# Mutations in a minibinder against a Mycobacteriaceae metallophosphoesterase

The target was a metallophosphoesterase from Mycobacteriaceae, possibly a single domain of it. Its site comprised several largely hydrophobic strands, their adjoining loops and a short helix.

Target sequence: MAQSGASFICGVYGNHCTDDYMPDHGIVDLIGDRALPARRRVLEFPGHRAISVLAVQGCVRYKSDPDDVLFTQAQYAAAIDRLPAAELVVTHCPPAGINDARDAAHQGIEALRTWVDRHRPRWLLHGHTYDNPPRSRHEGTEVIYTHGHAVVDLRL

Starting binder, 93 residues: MSRFRVGRDTIVVEQVRLRIPSDGDKPAYPLIMIFRPADDDDRLVVAFLQKDEDEDPDEVEESIRDELREADLDEDTRDEVVRFVRLLLRVSR

Computed backbone of the complex, before any changes:
Amino acid sequence: MAQSGASFICGVYGNHCTDDYMPDHGIVDLIGDRALPARRRVLEFPGHRAISVLAVQGCVRYKSDPDDVLFTQAQYAAAIDRLPAAELVVTHCPPAGINDARDAAHQGIEALRTWVDRHRPRWLLHGHTYDNPPRSRHEGTEVIYTHGHAVVDLRL
Amino acid sequence: MSRFRVGRDTIVVEQVRLRIPSDGDKPAYPLIMIFRPADDDDRLVVAFLQKDEDEDPDEVEESIRDELREADLDEDTRDEVVRFVRLLLRVSR
């Protein structure tokens, strides 16, 4: 039998995650800085092909609460606009126009939409909003929405 | 370019609370991903969770196990992923 690789457990914060609790549970914060809206990572697994990931946290600022994970559209743009391509996007809040909503709390991230349209990641995993199809496609990007759980078989 | 590596660590859940805040309409949780390499180098399986307080943890666990089986993962790999899912779903209590 092939050797099993170790599982890698990681996450991105949502907008109401007021504490930095993932490390207490052994969960790797893909961004690692609650003040940074987005970060690109390469995940390497021994004996397996690496995968490039754009991690995005929080949602678009709709209130002044300083403890919530909220960023302005301009702050998202500053973090995302110059990032190179990645194969997988993991984000709490969806891109603008893809499973977003009209209310202020659930508006999509404009810079992420621009980045997705430019770089065409193969997969985008997100939560935050409601009543979306669990799986859909935006151009060549497979969009996977969860309110609960999902399993995705990434075939590189 | 940054990289992540997971060693042999097992999540040990004891006296830890996962804070589950509300955003006014419905609760919002972190997205938690479990990346599990399959037995070939072209394939990664990702189980990911955004805990929903209305979901029964046992049903979520069973659902994920079934999806992992449909993805042709072997029993030992499925058991490992489900073990982490079980731990994560129980932590907030």
């Amino acid at each position: 039998m092939a050797q099993s690789g170790a599982s890698f457990i990681c996450g991105v914060y949502g907008n109401h995650c007021t504490d930095d609790y993932m490390p207490d549970h052994g969960i790797v914060d893909l961004i690692g800085d609650r003040a940074l809206p987005a970060r690109r990572r390469v995940l390497e697994f021994p004996g397996h092909r690496a995968i490039s990931v754009l991690a995005v946290q929080g949602c678009v600022r709709y209130k002044s609460d300083p403890d919530d994970v909220l960023f302005t559209q301009a702050q998202y743009a500053a973090a995302i606009d110059r990032l190179p391509a990645a194969e997988l996007v993991v984000t709490h809040c969806p891109p603008a126009g893809i499973n977003d909503a009209r209310d202020a709390a659930h508006q999509g991230i404009e810079a992420l939409r621009t980045w997705v349209d430019r770089h065409r990641p193969r997969w985008l995993l997100h939560g935050h909003t409601y009543d979306n199809p669990p799986r859909s496609r935006h151009e060549g990007t497979e969009v996977i929405y969860t309110h609960g759980h999902a399993v995705v078989d990434l075939r590189l | 370019m940054s990289r992540f590596r997971v060693g042999r660590d097992t999540i040990v859940v004891e006296q830890v609370r996962l804070r589950i805040p509300s955003d006014g309409d419905k609760p919002a949780y972190p997205l938690i991903m479990i990346f599990r390499p399959a037995d070939d180098d072209d394939r990664l399986v990702v189980a990911f969770l955004q805990k929903d307080e209305d979901e029964d943890p046992d049903e979520v666990e069973e659902s994920i196990r079934d999806e992992l089986r449909e993805a042709d993962l072997d029993e030992d790999t499925r058991d490992e992923v489900v073990r982490f899912v079980r731990l994560l779903l129980r932590v907030s209590r």

Binder strand 2 paired through its backbone with target F8, C10 and V12, and strand 3 with target A150, V152 and L154. Two binder helices added side-chain contacts.

Each step mutated the template, meaning the best binder so far. All structures and effects came from computation, and none was measured experimentally.

## Step 1: M33L/E67R

This pair was predicted to improve binding and became the template. On strand 2, L33 kept methionine's backbone bond to target C10 and its packing against C10 and V90, but lost G11. On helix 1, R67 lay against target V151 as glutamate had, despite the reversed charge. The less flexible leucine may have suited its hydrophobic surroundings, but neither mutation was tested alone.

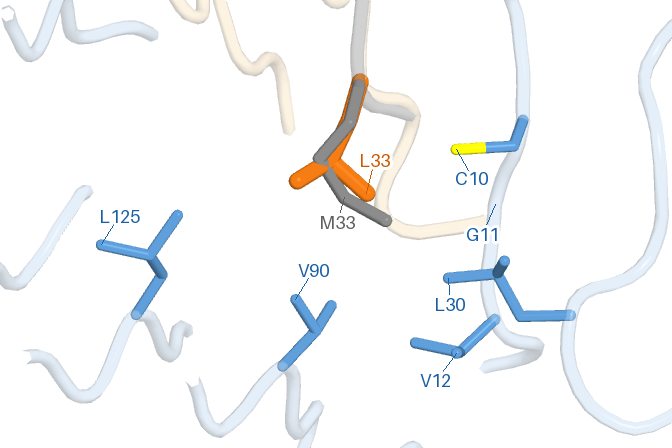
M33L beside target C10, G11 and V90, with the old side chain gray, the new one orange and target residues blue. Here and below, any dashes link polar atoms that lie close in one sampled model; some don't hold up in repeat predictions, and the text doesn't count them.

## Step 2: R43F

R43F was predicted to weaken binding greatly. On strand 3, arginine had formed a salt bridge with target D153, though close to the like-charged R155. Phenylalanine instead settled among target F45, H48, R49, I51 and L156 and bonded to the L154 backbone. Binder L44 had made that bond in the starting design, suggesting that burying the ring pulled the strand out of register.

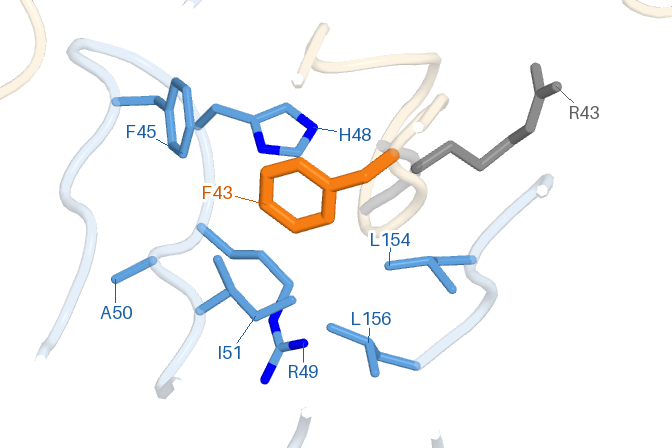
R43F with target F45, H48, I51 and L156.

## Step 3: P37I/A47F

Predicted binding fell sharply with these mutations. P37, on strand 2, had rested against target F45 and H48, whereas isoleucine only grazed A6 and H48. On strand 3, F47 gained packing against target H149 and V151. Losing proline's fit and rigidity may have outweighed that gain, although the added ring could also have been responsible.

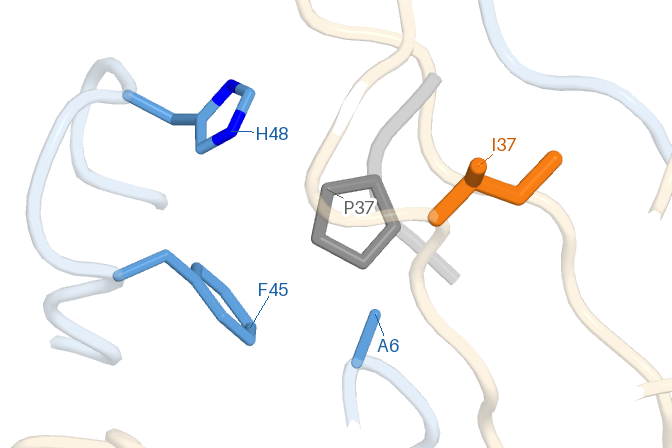
P37I near target A6, F45 and H48.

## Step 4: I64G/L73I

The combination was predicted to be very harmful. I64 had covered target H149 and V151 from helix 1, while glycine scarcely reached H149. Binder loop residue 73 lost only a faint contact with target Q3. Glycine seemed the likelier cause, since it removes hydrophobic surface and tends to destabilize helices.

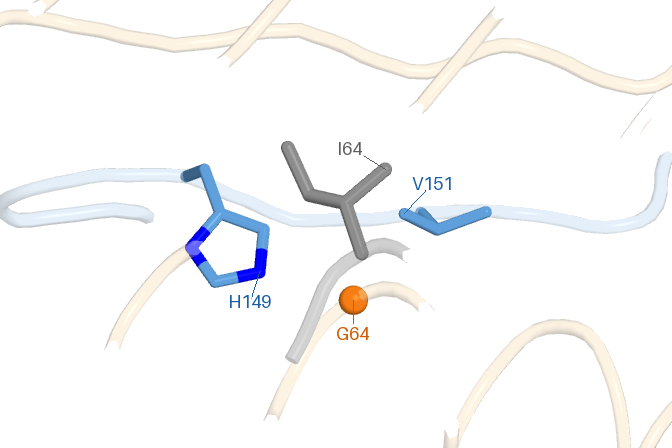
I64G opposite target H149 and V151.

## Step 5: F35V

This mutation was predicted to impair binding severely. From strand 2, F35 had reached into a hydrophobic pocket of target F8, C10, L43, F45 and L88. Valine retained the backbone bond to F8 but packed only against F45. Although valine suits strands, it was probably too short to fill this space.

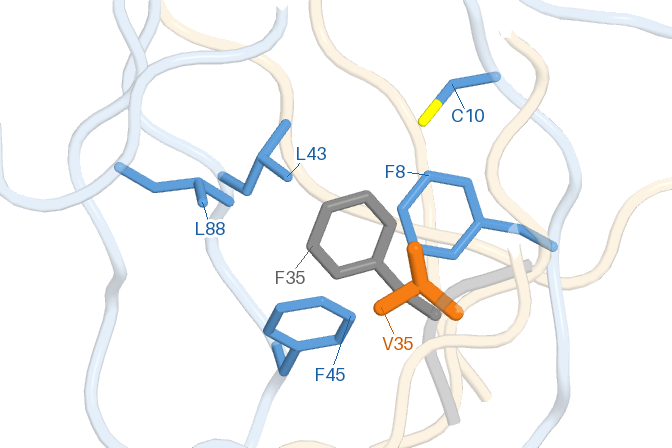
F35V among target F8, C10, L43, F45 and L88.

## Step 6: D40S/V45A

Together these were predicted to weaken binding greatly. Binder loop residue D40 had bonded through its backbone to target H48, and V45, on strand 3, had lightly touched target V151, V152 and D153. The mutant could not be placed reliably on the target, so its contacts offered no explanation.

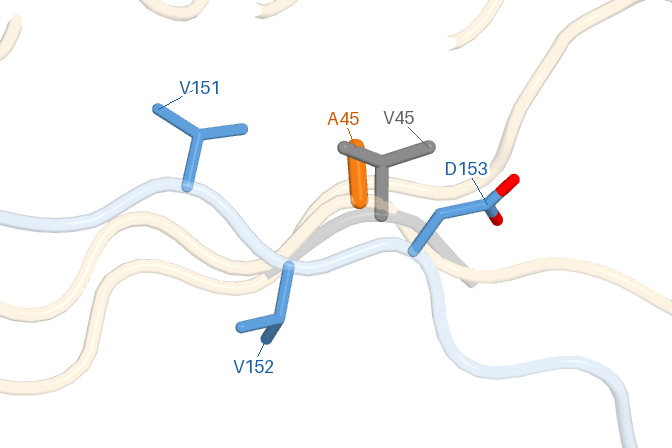
V45A with target V151, V152 and D153.

## Step 7: F35V/L49A

A large loss of binding was predicted for this pair. V35 contacted target F8 and F45 but no longer C10, L43 or L88. On strand 3, A49 still met target H149 as leucine had. The underfilled pocket was a plausible cause, given the result for F35V alone.

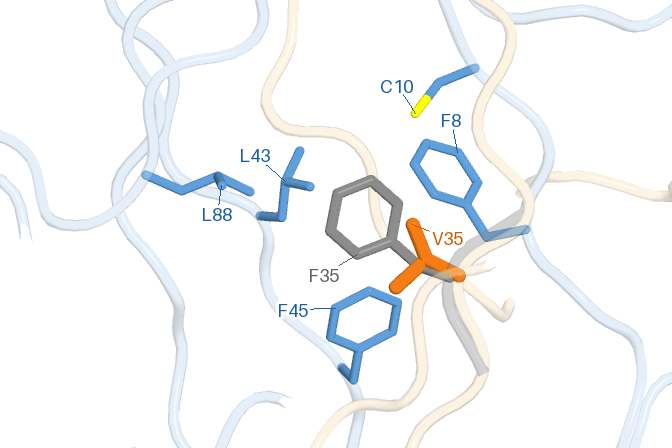
F35V surrounded by target F8, C10, L43, F45 and L88.

## Step 8: D41I/R43H

These mutations were predicted to impair binding. Binder loop residue 41 gave up backbone bonds to target H48 and R49 and moved against D153 and R155. H43 lost arginine's salt bridge, turned toward target F45 and I51, and bonded to the backbones of R49 and L154. This resembled the rearrangement with R43F, though either mutation could have contributed.

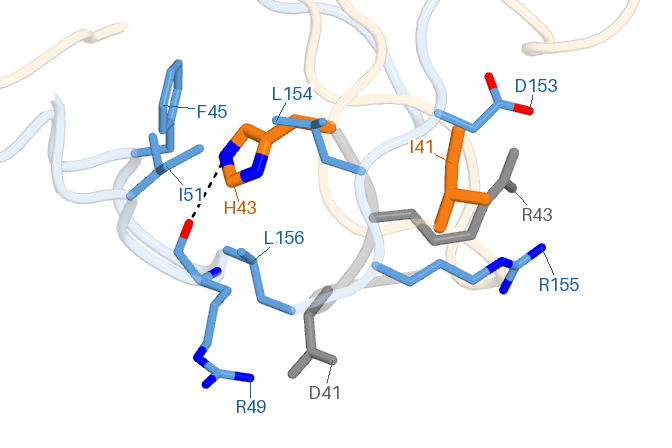
D41I/R43H with target F45, R49, I51, D153, L154 and R155.

## Step 9: D9L/F35W

Binding was predicted to be much weaker with this pair. Binder loop residue 9 lost its backbone pairing with target V42. W35 kept target F8 and F45 but lost C10, L43 and L88. The binder also shifted, and its strand 1 lost packing against target F8, R41 and E44. Tryptophan may have been too bulky, but its effect could not be separated from that of D9L.

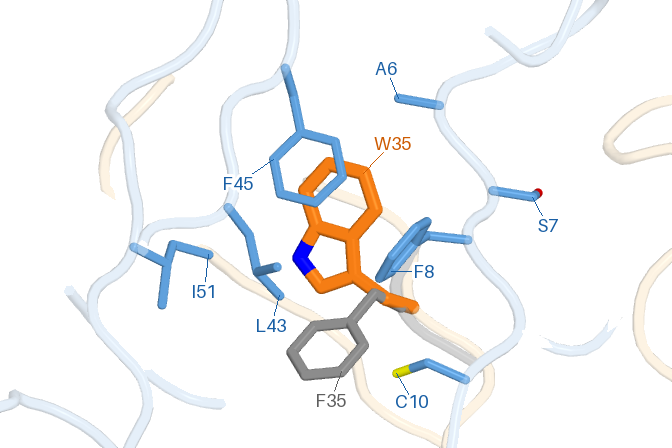
F35W near target F8, C10, L43 and F45.

## Step 10: P37G/D39F

The two were predicted to be highly harmful. G37 gave up proline's packing against target F45 and H48. In the following loop, F39 replaced a hydrogen bond to target Q3 with a glancing contact on H48. Binder F35 also lost target F45, so a more flexible strand end may have disturbed the nearby pocket.

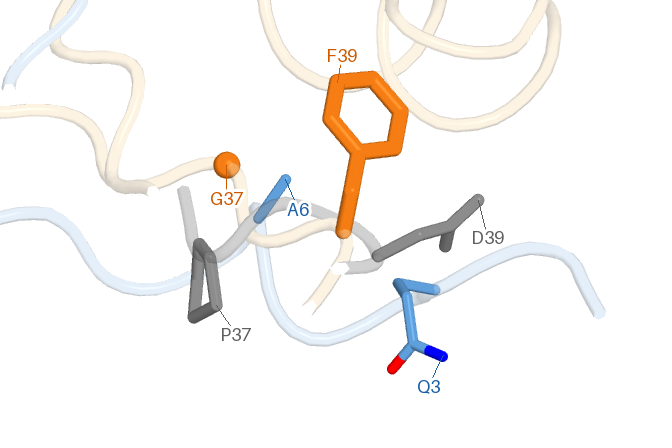
P37G/D39F near target Q3 and A6, with the old binder superimposed on the new pose.

## Step 11: E55D

E55D was predicted to be harmless, with no clear gain, and was not kept. The loop glutamate had touched target G148 and hydrogen-bonded to H149, while the shorter aspartate only brushed G148. That hydrogen bond apparently contributed little.

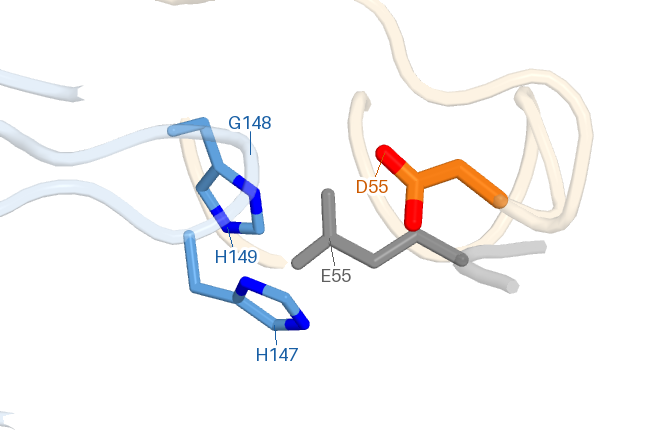
E55D beside target H147, G148 and H149.

## Step 12: I32V

This mutation was predicted to weaken binding greatly. On strand 2, both side chains made only marginal contact with target I9, C10, G11 and I27, so the local contacts did not explain the size of the loss. Nearby binder P30 lost target Y13 and M22, hinting at an indirect effect.

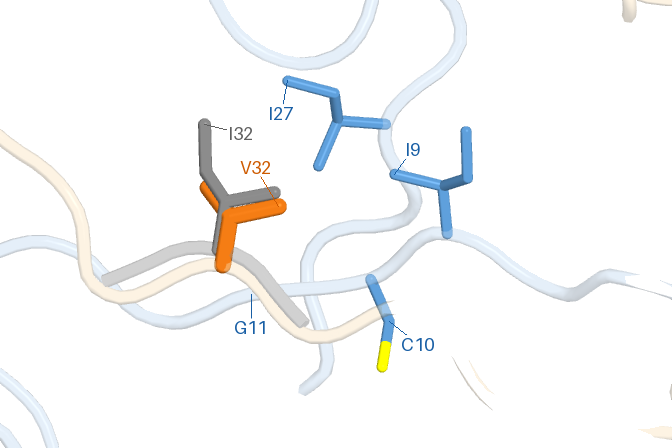
I32V near target I9, C10, G11 and I27.

## Step 13: I32Y

I32Y was predicted to strengthen binding and joined M33L/E67R in the template. Where isoleucine had hardly reached the target, tyrosine packed against its M22 and I27 and hydrogen-bonded to its Y21. A longer side chain with a polar tip probably bridged the gap to the target helix, consistent with the poor result for valine.

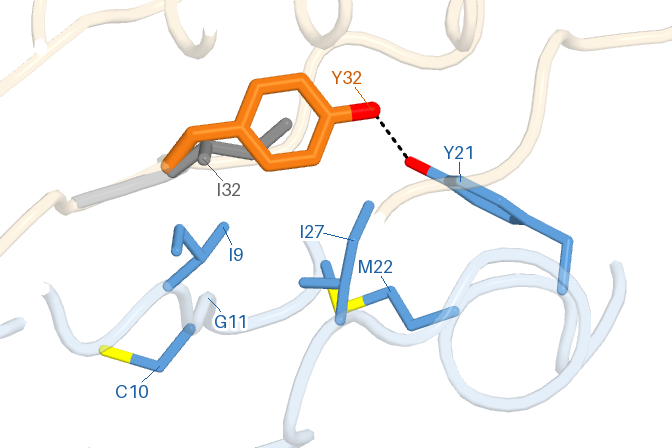
I32Y with target Y21, M22 and I27.

## Step 14: R43F

On the new template, R43F was again predicted to be very harmful. The salt bridge to target D153 disappeared, and the ring lodged among target F45, H48, I51, L154 and L156. This extra packing apparently could not repay the lost charge pair and altered strand pairing.

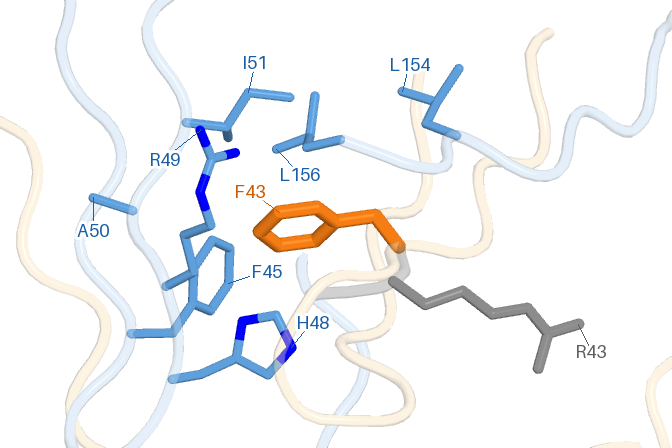
R43F among target F45, H48, I51, L154 and L156.

## Step 15: R43F/F84D

This pair was predicted to impair binding severely. F43 made the same contacts as in the previous step. On helix 2, F84 had lain against target S7 and I9, while aspartate hydrogen-bonded to S7 and still touched I9. A charge beside isoleucine may be unfavorable, but R43F alone had already produced a large predicted loss.

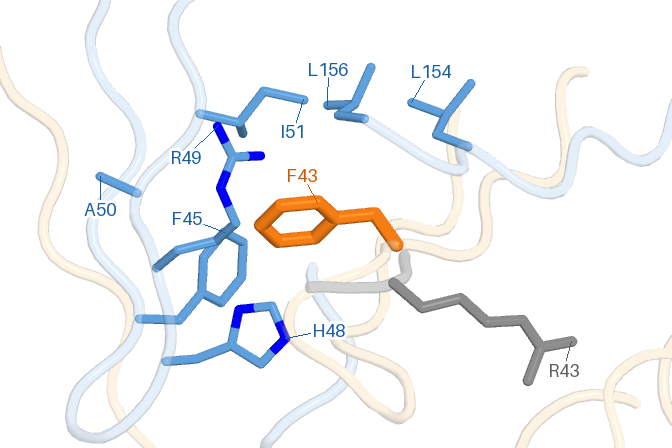
R43F beside target F45, R49, I51 and L156.

## Step 16: F35V

With Y32 present, F35V was still predicted to weaken binding. Valine kept target F8 and F45 but lost C10, L43 and L88, and binder L33 also lost its packing against C10. The penalty was milder than in step 5, perhaps because Y32 supported the same strand.

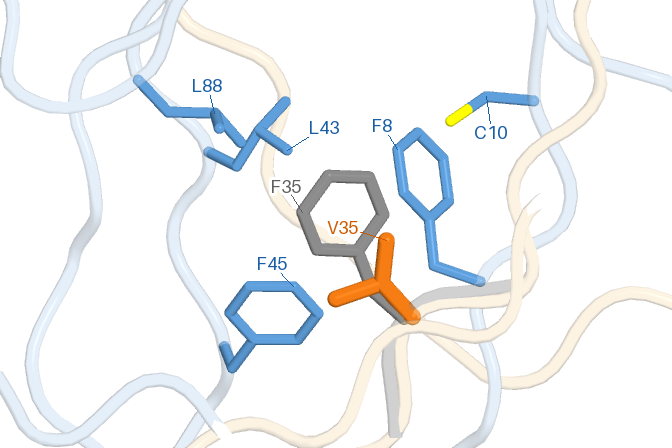
F35V with target F8, C10, L43, F45 and L88.

## Step 17: F4Y/I11V

The pair was predicted to leave binding about unchanged and was not adopted. Binder loop residue F4 had lacked a steady contact, whereas tyrosine met target F8 and V28 and bonded to the I9 backbone. On strand 1, V11 kept its backbone pairing with target V42 and E44 but lost packing against R41 and L43. The gain and loss may have cancelled.

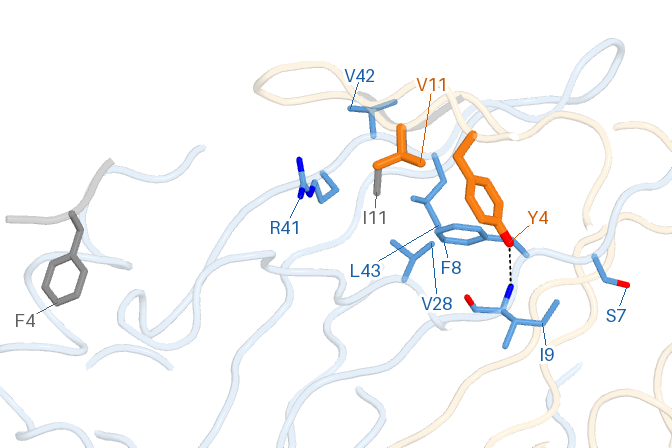
F4Y/I11V near target F8, I9, V28, R41 and L43.

## Final design: M33L/I32Y/E67R

The best design came from step 13 and was predicted to bind much more strongly than the starting binder, with a confidently modelled interface.

Final sequence: MSRFRVGRDTIVVEQVRLRIPSDGDKPAYPLYLIFRPADDDDRLVVAFLQKDEDEDPDEVEESIRDRLREADLDEDTRDEVVRFVRLLLRVSR

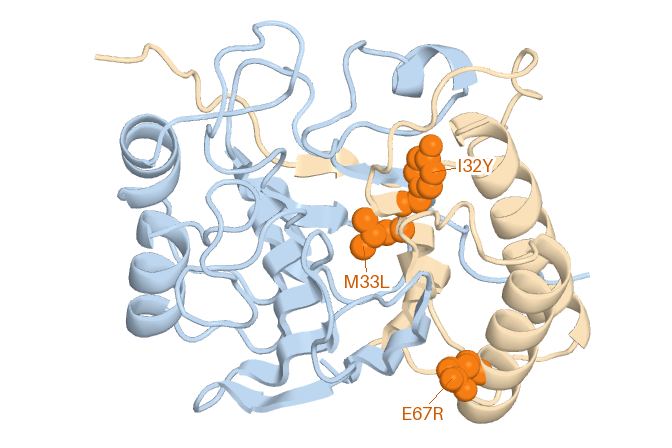
The final complex, with the target pale blue, the binder pale orange and the M33L/I32Y/E67R side chains as orange spheres.

The predictions favored a binder whose three strands paired with the target at V42–E44, F8–V12 and A150–L154. Single mutations gave the clearest side-chain preferences. These were phenylalanine at binder position 35 for the hydrophobic pocket, tyrosine at 32 to reach target Y21, M22 and I27, and arginine at 43 to pair with target D153.

Paired mutations gave less direct support for binder L33 with R67, for proline at 37 against target F45 and H48, and for a hydrophobic side chain at 64 over target H149 and V151. Binder position 55 tolerated a shorter acid. The predictions disfavored valine at 32 or 35 and an aromatic ring at 43, even when it added packing. Tryptophan at 35 and glycine at 37 or 64 also looked unfavorable, though each was tested only alongside another mutation.